Fitting a helical minibinder to a plant ADP-ribosyl cyclase

The site on this Fagales ADP-ribosyl cyclase/cyclic ADP-ribose hydrolase posed a mixed chemical problem: greasy side chains lay right beside acidic and basic ones. A binder had to cover the nonpolar surface without stranding a charge away from both water and a partner. All structures and binding changes described here were computed, and none was checked by measurement.

Target sequence: MASTSNVQILPSSSDLSSPISESPWEYEVFLSFRGEDTRYTFTERLYEALVEKGIVTFKDDEDLEIGKPISPELICAIKKSRMAVVVLSRNYASSTWCLQELVEIDKCVKESGMKIFPILYHEDPSNVRHQRETFADAFVEHDKRYKDNMKKAQGWRDALTKVANHSVYSLKDG

Starting binder, 77 residues: YDEEEDEEELEEILREIAIALLGVRIYEYAGGDIKNMIKLIKKFISMFDDLDKEELEKIFKEFGFDEEEIKELLKNI

This is the structural model for those sequences.
């Protein structure tokens, strides 16, 4: 390298007038979605479009076995994302994996200022907020399965209520 | 599905996501060099063919810029 005399360019080029040091984020967007509903349709198209625009995106590969905790790697990916885009589709709440992601996302929004972008995929926000229709059906099963840990299911209900209270993007009725 | 309606809806969703991300990045550089802020805004505009000045003004108001700042930003774009 010809000029080490310009080492000042490397270190002094910092313009850290911002009170925040360089963020430790790896992703601009974390996608949370129910694969059964949208993996090969809306979410795949959204993911491809985000990548095409140069928006570094983590696409959650969800849907492992019911009841298993989300991995530390997934939690890390959420924590290192500037924004969570949450595709609230018909069967979102049937996935305990999605609900666990949502709880972690809610923590990041509250604790570290992560932005959340909920998309109501042909869903009424009141159904999510109040756990109606398919969201109610999901909790019939969760309440049965987790009757010995009702606080877990209540935490999931609370997370759904919180996400629906943010500014949401509602997809048009098709 | 109506593929043309889906395509239009997807483009609008992308715009809203990009607007939200732009707001986060601008906030991170609050008090920083305005030239860098303008570069970010121009990159955002280049993602979309159909942004007009009224839309940009609305976006900048949402970011908290006052009328004088918006006027100056619009001149540099």

The binder lay against the site mainly through its first helix, with a little contact from its second. Each mutant was made from the best design so far, initially the starting binder, and compared with it. Residues belong to the binder unless identified as the target's.

The binder with L14→F + M47→Q + F48→D was predicted to underperform the starting design. In the first helix, F14 kept the leucine's contacts with target A49 and L50 and also reached target K53 and I55. In the second, Q47 lost the methionine's packing and backbone hydrogen bond with target K53, while D48, in the following loop, made no lasting contact. Losing that hold may have outweighed the larger ring's gains.

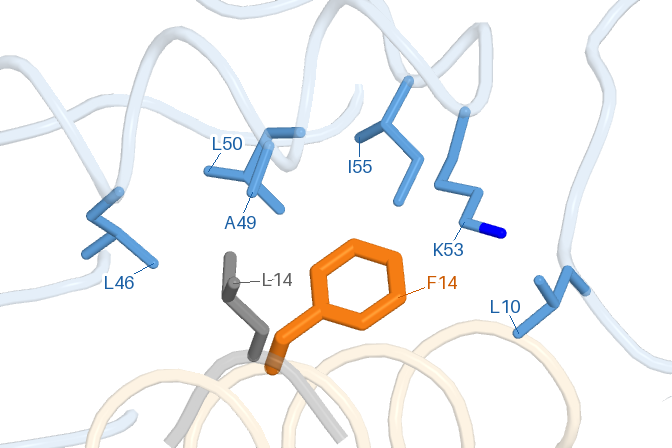
L14→F near target A49, L50, K53 and I55, with the old side chain gray, the new one orange and target residues blue. Here and below, any dashes link polar atoms that lie close in one sampled model; some don't hold up in repeat predictions, and the text doesn't count them.

What E9→M + L10→Q + R25→L did was sharply reduce predicted binding. No reliable bound structure emerged, leaving only the old contacts as clues. E9 had hydrogen-bonded to target Y169, L10 had rested on target R45 and L46, and R25 had formed a salt bridge with target E28. All were disturbed together, so none could be singled out.

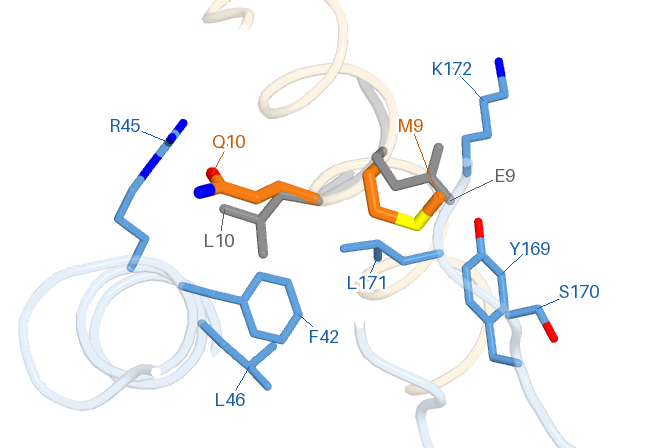
E9→M and L10→Q near target R45, L46 and Y169, with the mutant laid onto the earlier design's pose.

E3→Q + E9→D + E28→Q was predicted to preserve affinity. The shorter D9 still hydrogen-bonded to target Y169, and Q28 replaced a salt bridge to target R82 with a hydrogen bond while leaning on target W25. Position 3 only grazed target R45 either way. Keeping the polar partnerships apparently sufficed, but a tie displaced nothing.

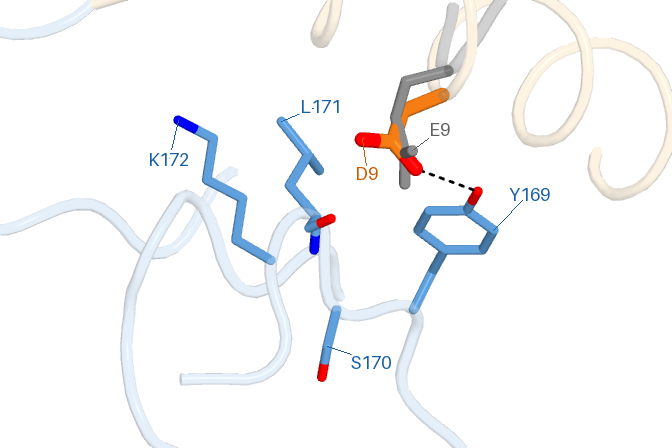
E9→D beside target Y169, L171 and K172.

The mutant carrying Y1→F + I13→V + F48→L roughly matched the starting design in the prediction. Valine, a carbon smaller than isoleucine, kept target Y169 but no longer reached target F42 or L171. The loop positions 1 and 48 had hardly been involved. A smaller nonpolar residue thus seemed tolerable at 13.

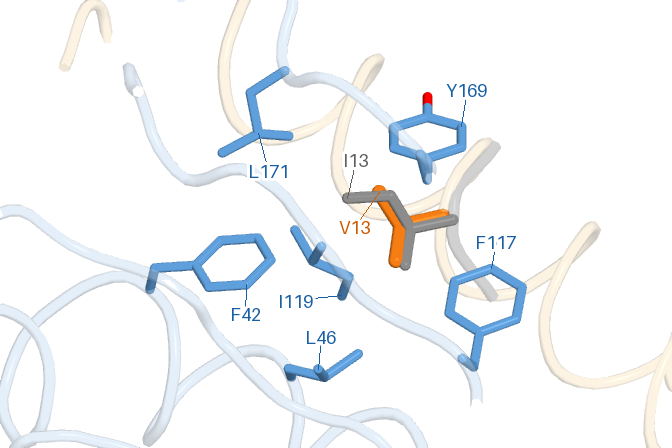
I13→V among target F42, Y169 and L171.

V24→K + K43→R left computed binding much as it was. V24 had touched only target K115, whereas the longer lysine also lay along target W25 and R82 and hydrogen-bonded to the backbone of target G113. Those gains may have been offset by placing a positive charge among basic neighbors. Position 43, in the second helix, stayed out of steady contact.

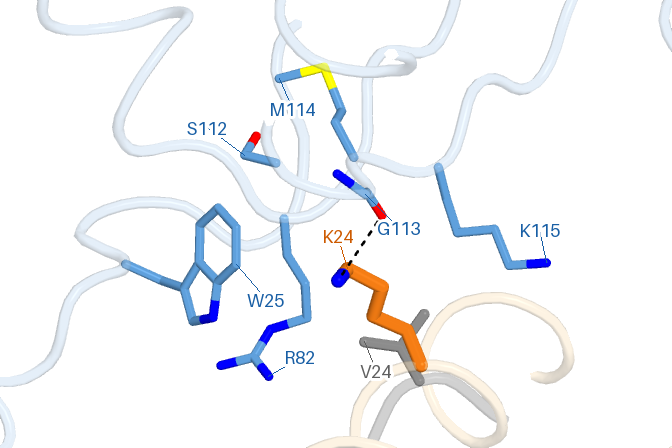
V24→K near target W25, R82, G113 and K115.

D6→A + L10→E + E11→Y, compared with the starting design, was expected to maintain affinity. E10 gave up the leucine's contact with target L46, but met target F42 and formed a salt bridge with target R45, plausibly an even trade. Neither A6 nor Y11 engaged the target.

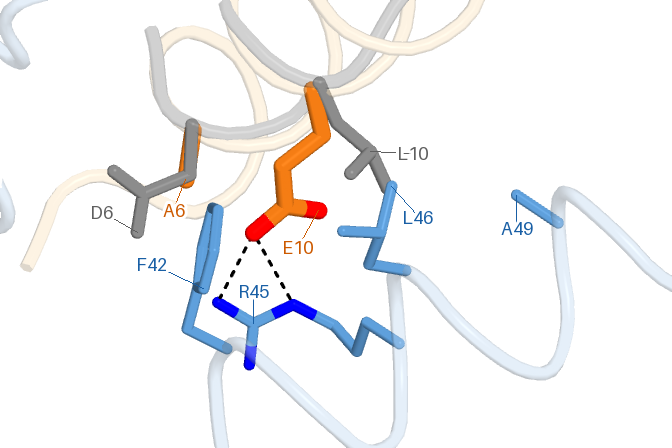
L10→E and D6→A near target F42, R45 and L46.

The binder with L21→P + R25→V was predicted to fall far short of the starting design. It could not be placed on the target with confidence. L21 had nestled against target E28, I55 and M83, and proline, lacking a backbone NH, tends to break a helix. Valine also could not replace the salt bridge from R25.

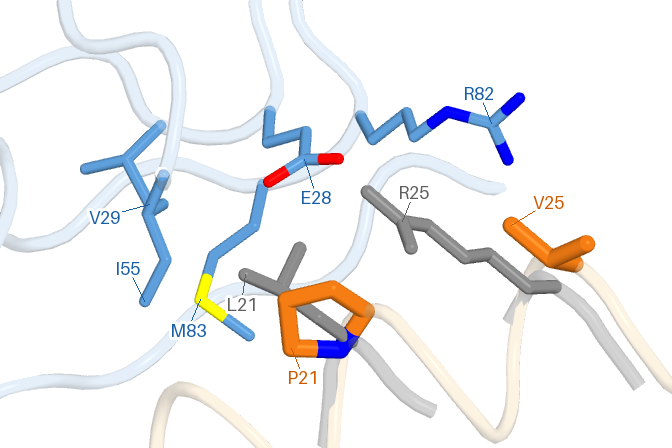
L21→P and R25→V near target E28, I55, R82 and M83.

What L10→F + V24→K did was leave modelled binding about level. The phenyl ring added target F42 and A49 to the leucine's partners, and K24 again found the backbone of target G113. The contacts did not explain why this broader coverage brought no gain.

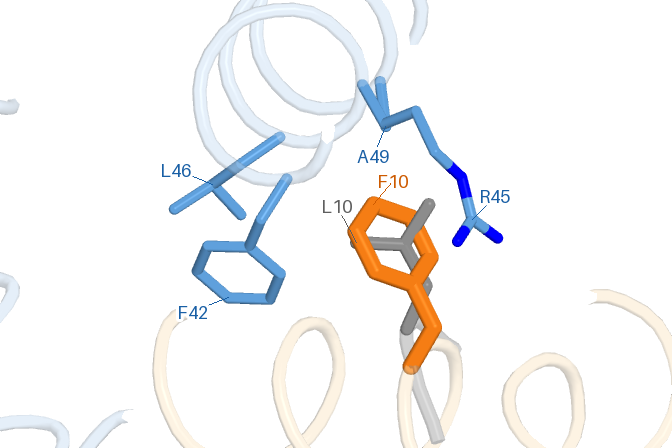
L10→F against target F42, R45, L46 and A49.

I13→H + I17→L + L21→Y was predicted to reduce affinity greatly. No trustworthy complex resulted. The original residues formed a nonpolar stripe along the helix, with I17 in the middle against target L50, V85 and F117. Reshaping the whole stripe, with polar rings on both sides of I17, probably spoiled the fit.

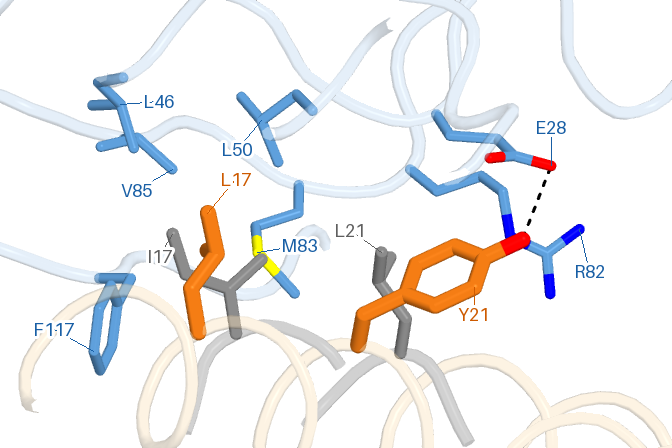
I17→L and L21→Y near target E28, L50, M83, V85 and F117.

The mutant with L21→Q + R25→M underperformed the starting design in the calculation. Q21 gained a hydrogen bond to the backbone of target E28 but lost target I55, and uncharged M25 only brushed target E28 and R82. The new bond seemingly could not repay the lost packing and salt bridge, even with the repulsion between R25 and target R82 gone.

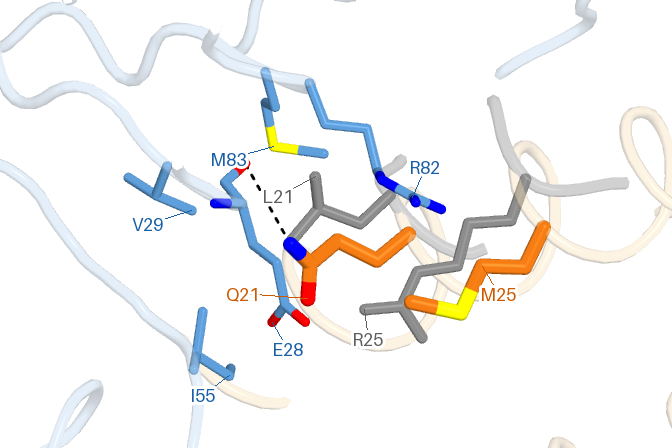
L21→Q and R25→M near target E28, I55, R82 and M83.

L14→M + E16→R + R25→A cut predicted binding steeply. The bound arrangement was too uncertain to read. L14 had covered target A49 and L50, and E16 had lain across target F117 and Y169. The missing R25 salt bridge was again a suspect, though again not the only one.

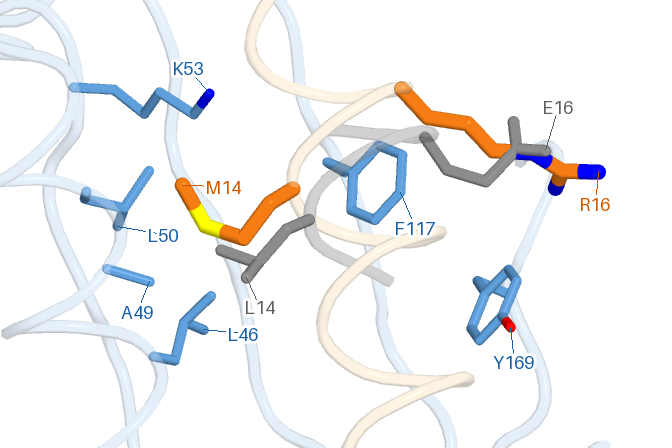
L14→M and E16→R near target A49, L50, F117 and Y169.

E16→N + L21→Y, relative to the starting design, was expected to lower affinity. N16 kept its contacts with target F117 and Y169. Y21, however, lost target I55 and M83, and the unchanged R25 lost its salt bridge to target E28. The bulky ring probably fitted poorly and disturbed its neighbor.

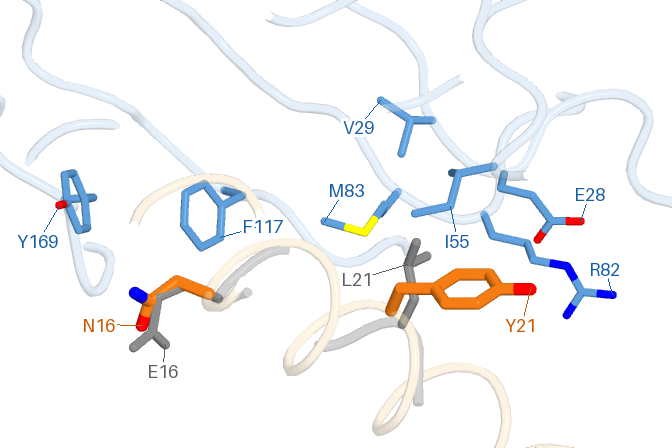
L21→Y and E16→N near target E28, I55, M83, F117 and Y169.

The binder with G23→E + K43→R was predicted to outbind the starting design. In a shifted pose, R43 formed a salt bridge with target E28 and a hydrogen bond to the backbone of target G54, while E12 gained one to target Y169. E23 made no steady contact, though replacing a flexible glycine may have steadied the first helix. K43→R had brought no gain alongside V24→K, so it could not take sole credit. Both substitutions were carried forward in the new best design so far.

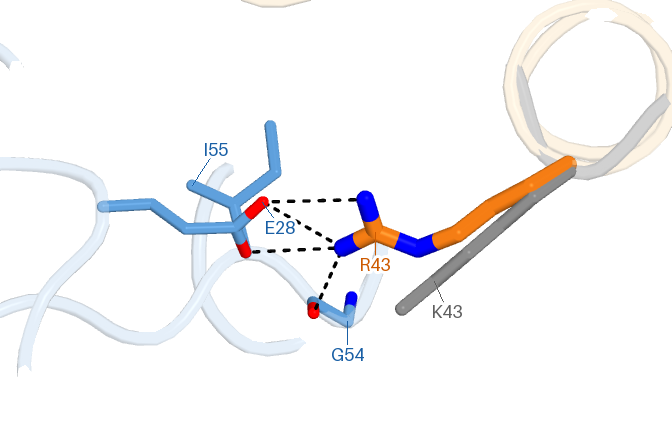
K43→R near target E28, G54 and I55, with the old binder laid onto the new pose.

What L10→V + A20→V + R43→V did was leave predicted binding essentially unchanged. V43 lost the arginine's polar contacts, while V10 added target F42 and V20 added target M83 to its contact with target K115. Either this packing compensated or the contacts from R43 mattered little.

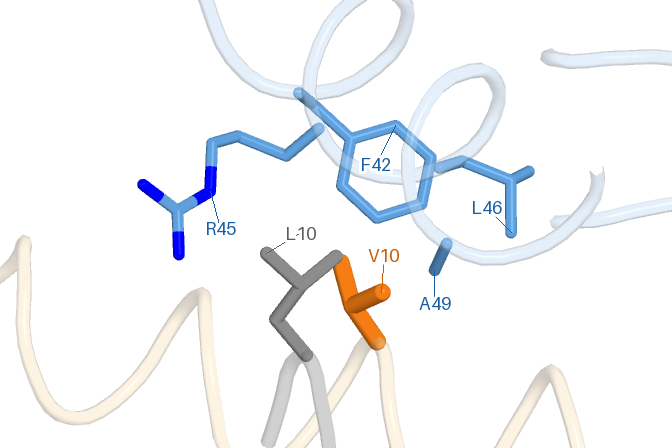
L10→V beside target F42, R45 and L46.

I13→Q + L21→F, compared with the best design so far, was predicted to weaken affinity markedly. Q13 left target F42, Y169 and L171 and touched only target I119, and F21 lost target M83. E9 and E12 also lost their hydrogen bonds as the binder moved. A polar amide on a greasy patch and an oversized ring were both plausible causes.

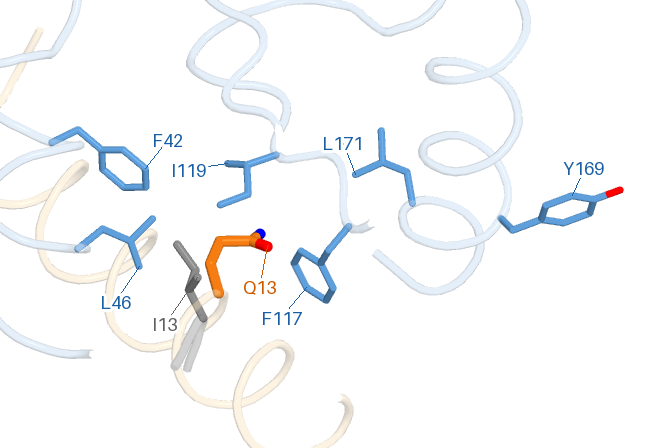
I13→Q among target F42, I119, Y169 and L171.

The mutant with L10→F + V24→K + Y27→E outbound the best design so far in the prediction. F10 again spread over target F42, R45, L46 and A49, and K24 hydrogen-bonded to the backbone of target G113. R43 lost its polar contacts, and position 27 made no steady contact before or after. L10→F + V24→K had only tied on the starting binder, so the gain apparently depended on E27, the inherited substitutions or both. Acids at 23 and 27, each about a helical turn from K24, might have balanced its charge. All three substitutions were kept.

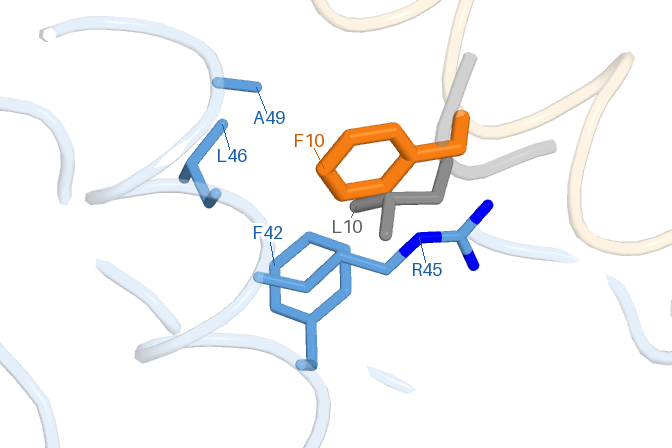
L10→F beside target F42, R45, L46 and A49.

E16→R + A20→M left computed binding about where it stood. M20 added target I116 to the alanine's contacts, but R16 lost target Y169, and a salt bridge that E23 had by then formed with target K115 disappeared. Gains and losses seemed to cancel, and neither substitution was kept.

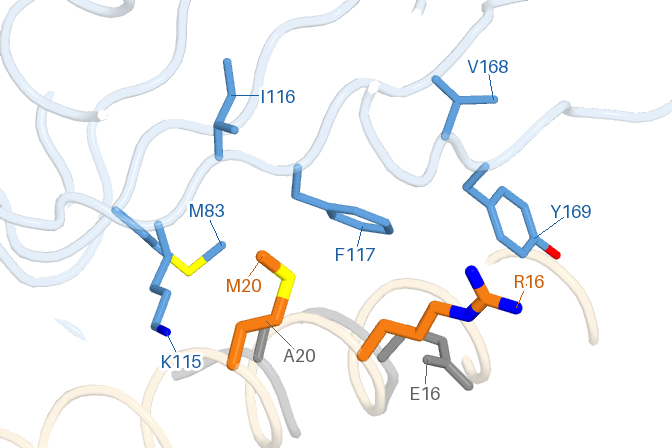
A20→M and E16→R near target M83, K115, I116, F117 and Y169.

The best design overall therefore carried L10→F + G23→E + V24→K + Y27→E + K43→R. It was predicted to bind far better than the starting binder, with a confidently modelled interface.

Final binder: YDEEEDEEEFEEILREIAIALLEKRIEEYAGGDIKNMIKLIKRFISMFDDLDKEELEKIFKEFGFDEEEIKELLKNI

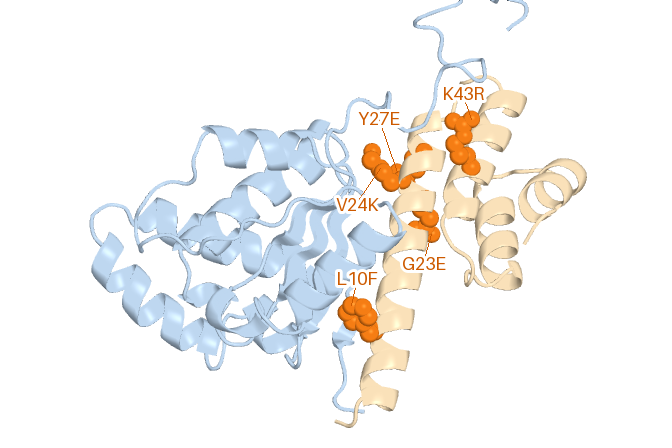
The whole final complex, with the target pale blue, the binder pale orange and side chains that differ from the start as orange spheres.

The predictions favored a nonpolar stripe of I13, L14, I17 and L21, covering target F42, L50, I55, M83, V85 and F117. Position 13 tolerated valine, while mutants with polar residues there fared far worse. Every mutant that replaced L21, whether with proline, glutamine or an aromatic ring, was predicted to bind less well, as was every one that gave up R25 and its pairing with target E28. Neither position was changed alone, but both looked worth preserving.

Around that stripe, the predictions allowed more freedom. Position 10 accepted leucine, valine, glutamate or phenylalanine, with the ring covering the most. The favored design set acids against basic target residues, E7 with target R45, E23 with target K115 and E28 with target R82, and used a long lysine at 24 to reach the target backbone. Its substitutions were favored as combinations, and extra contacts were often not enough. The changes the predictions argued against were making the stripe polar, crowding or kinking it at 21, and removing the positive charge at 25.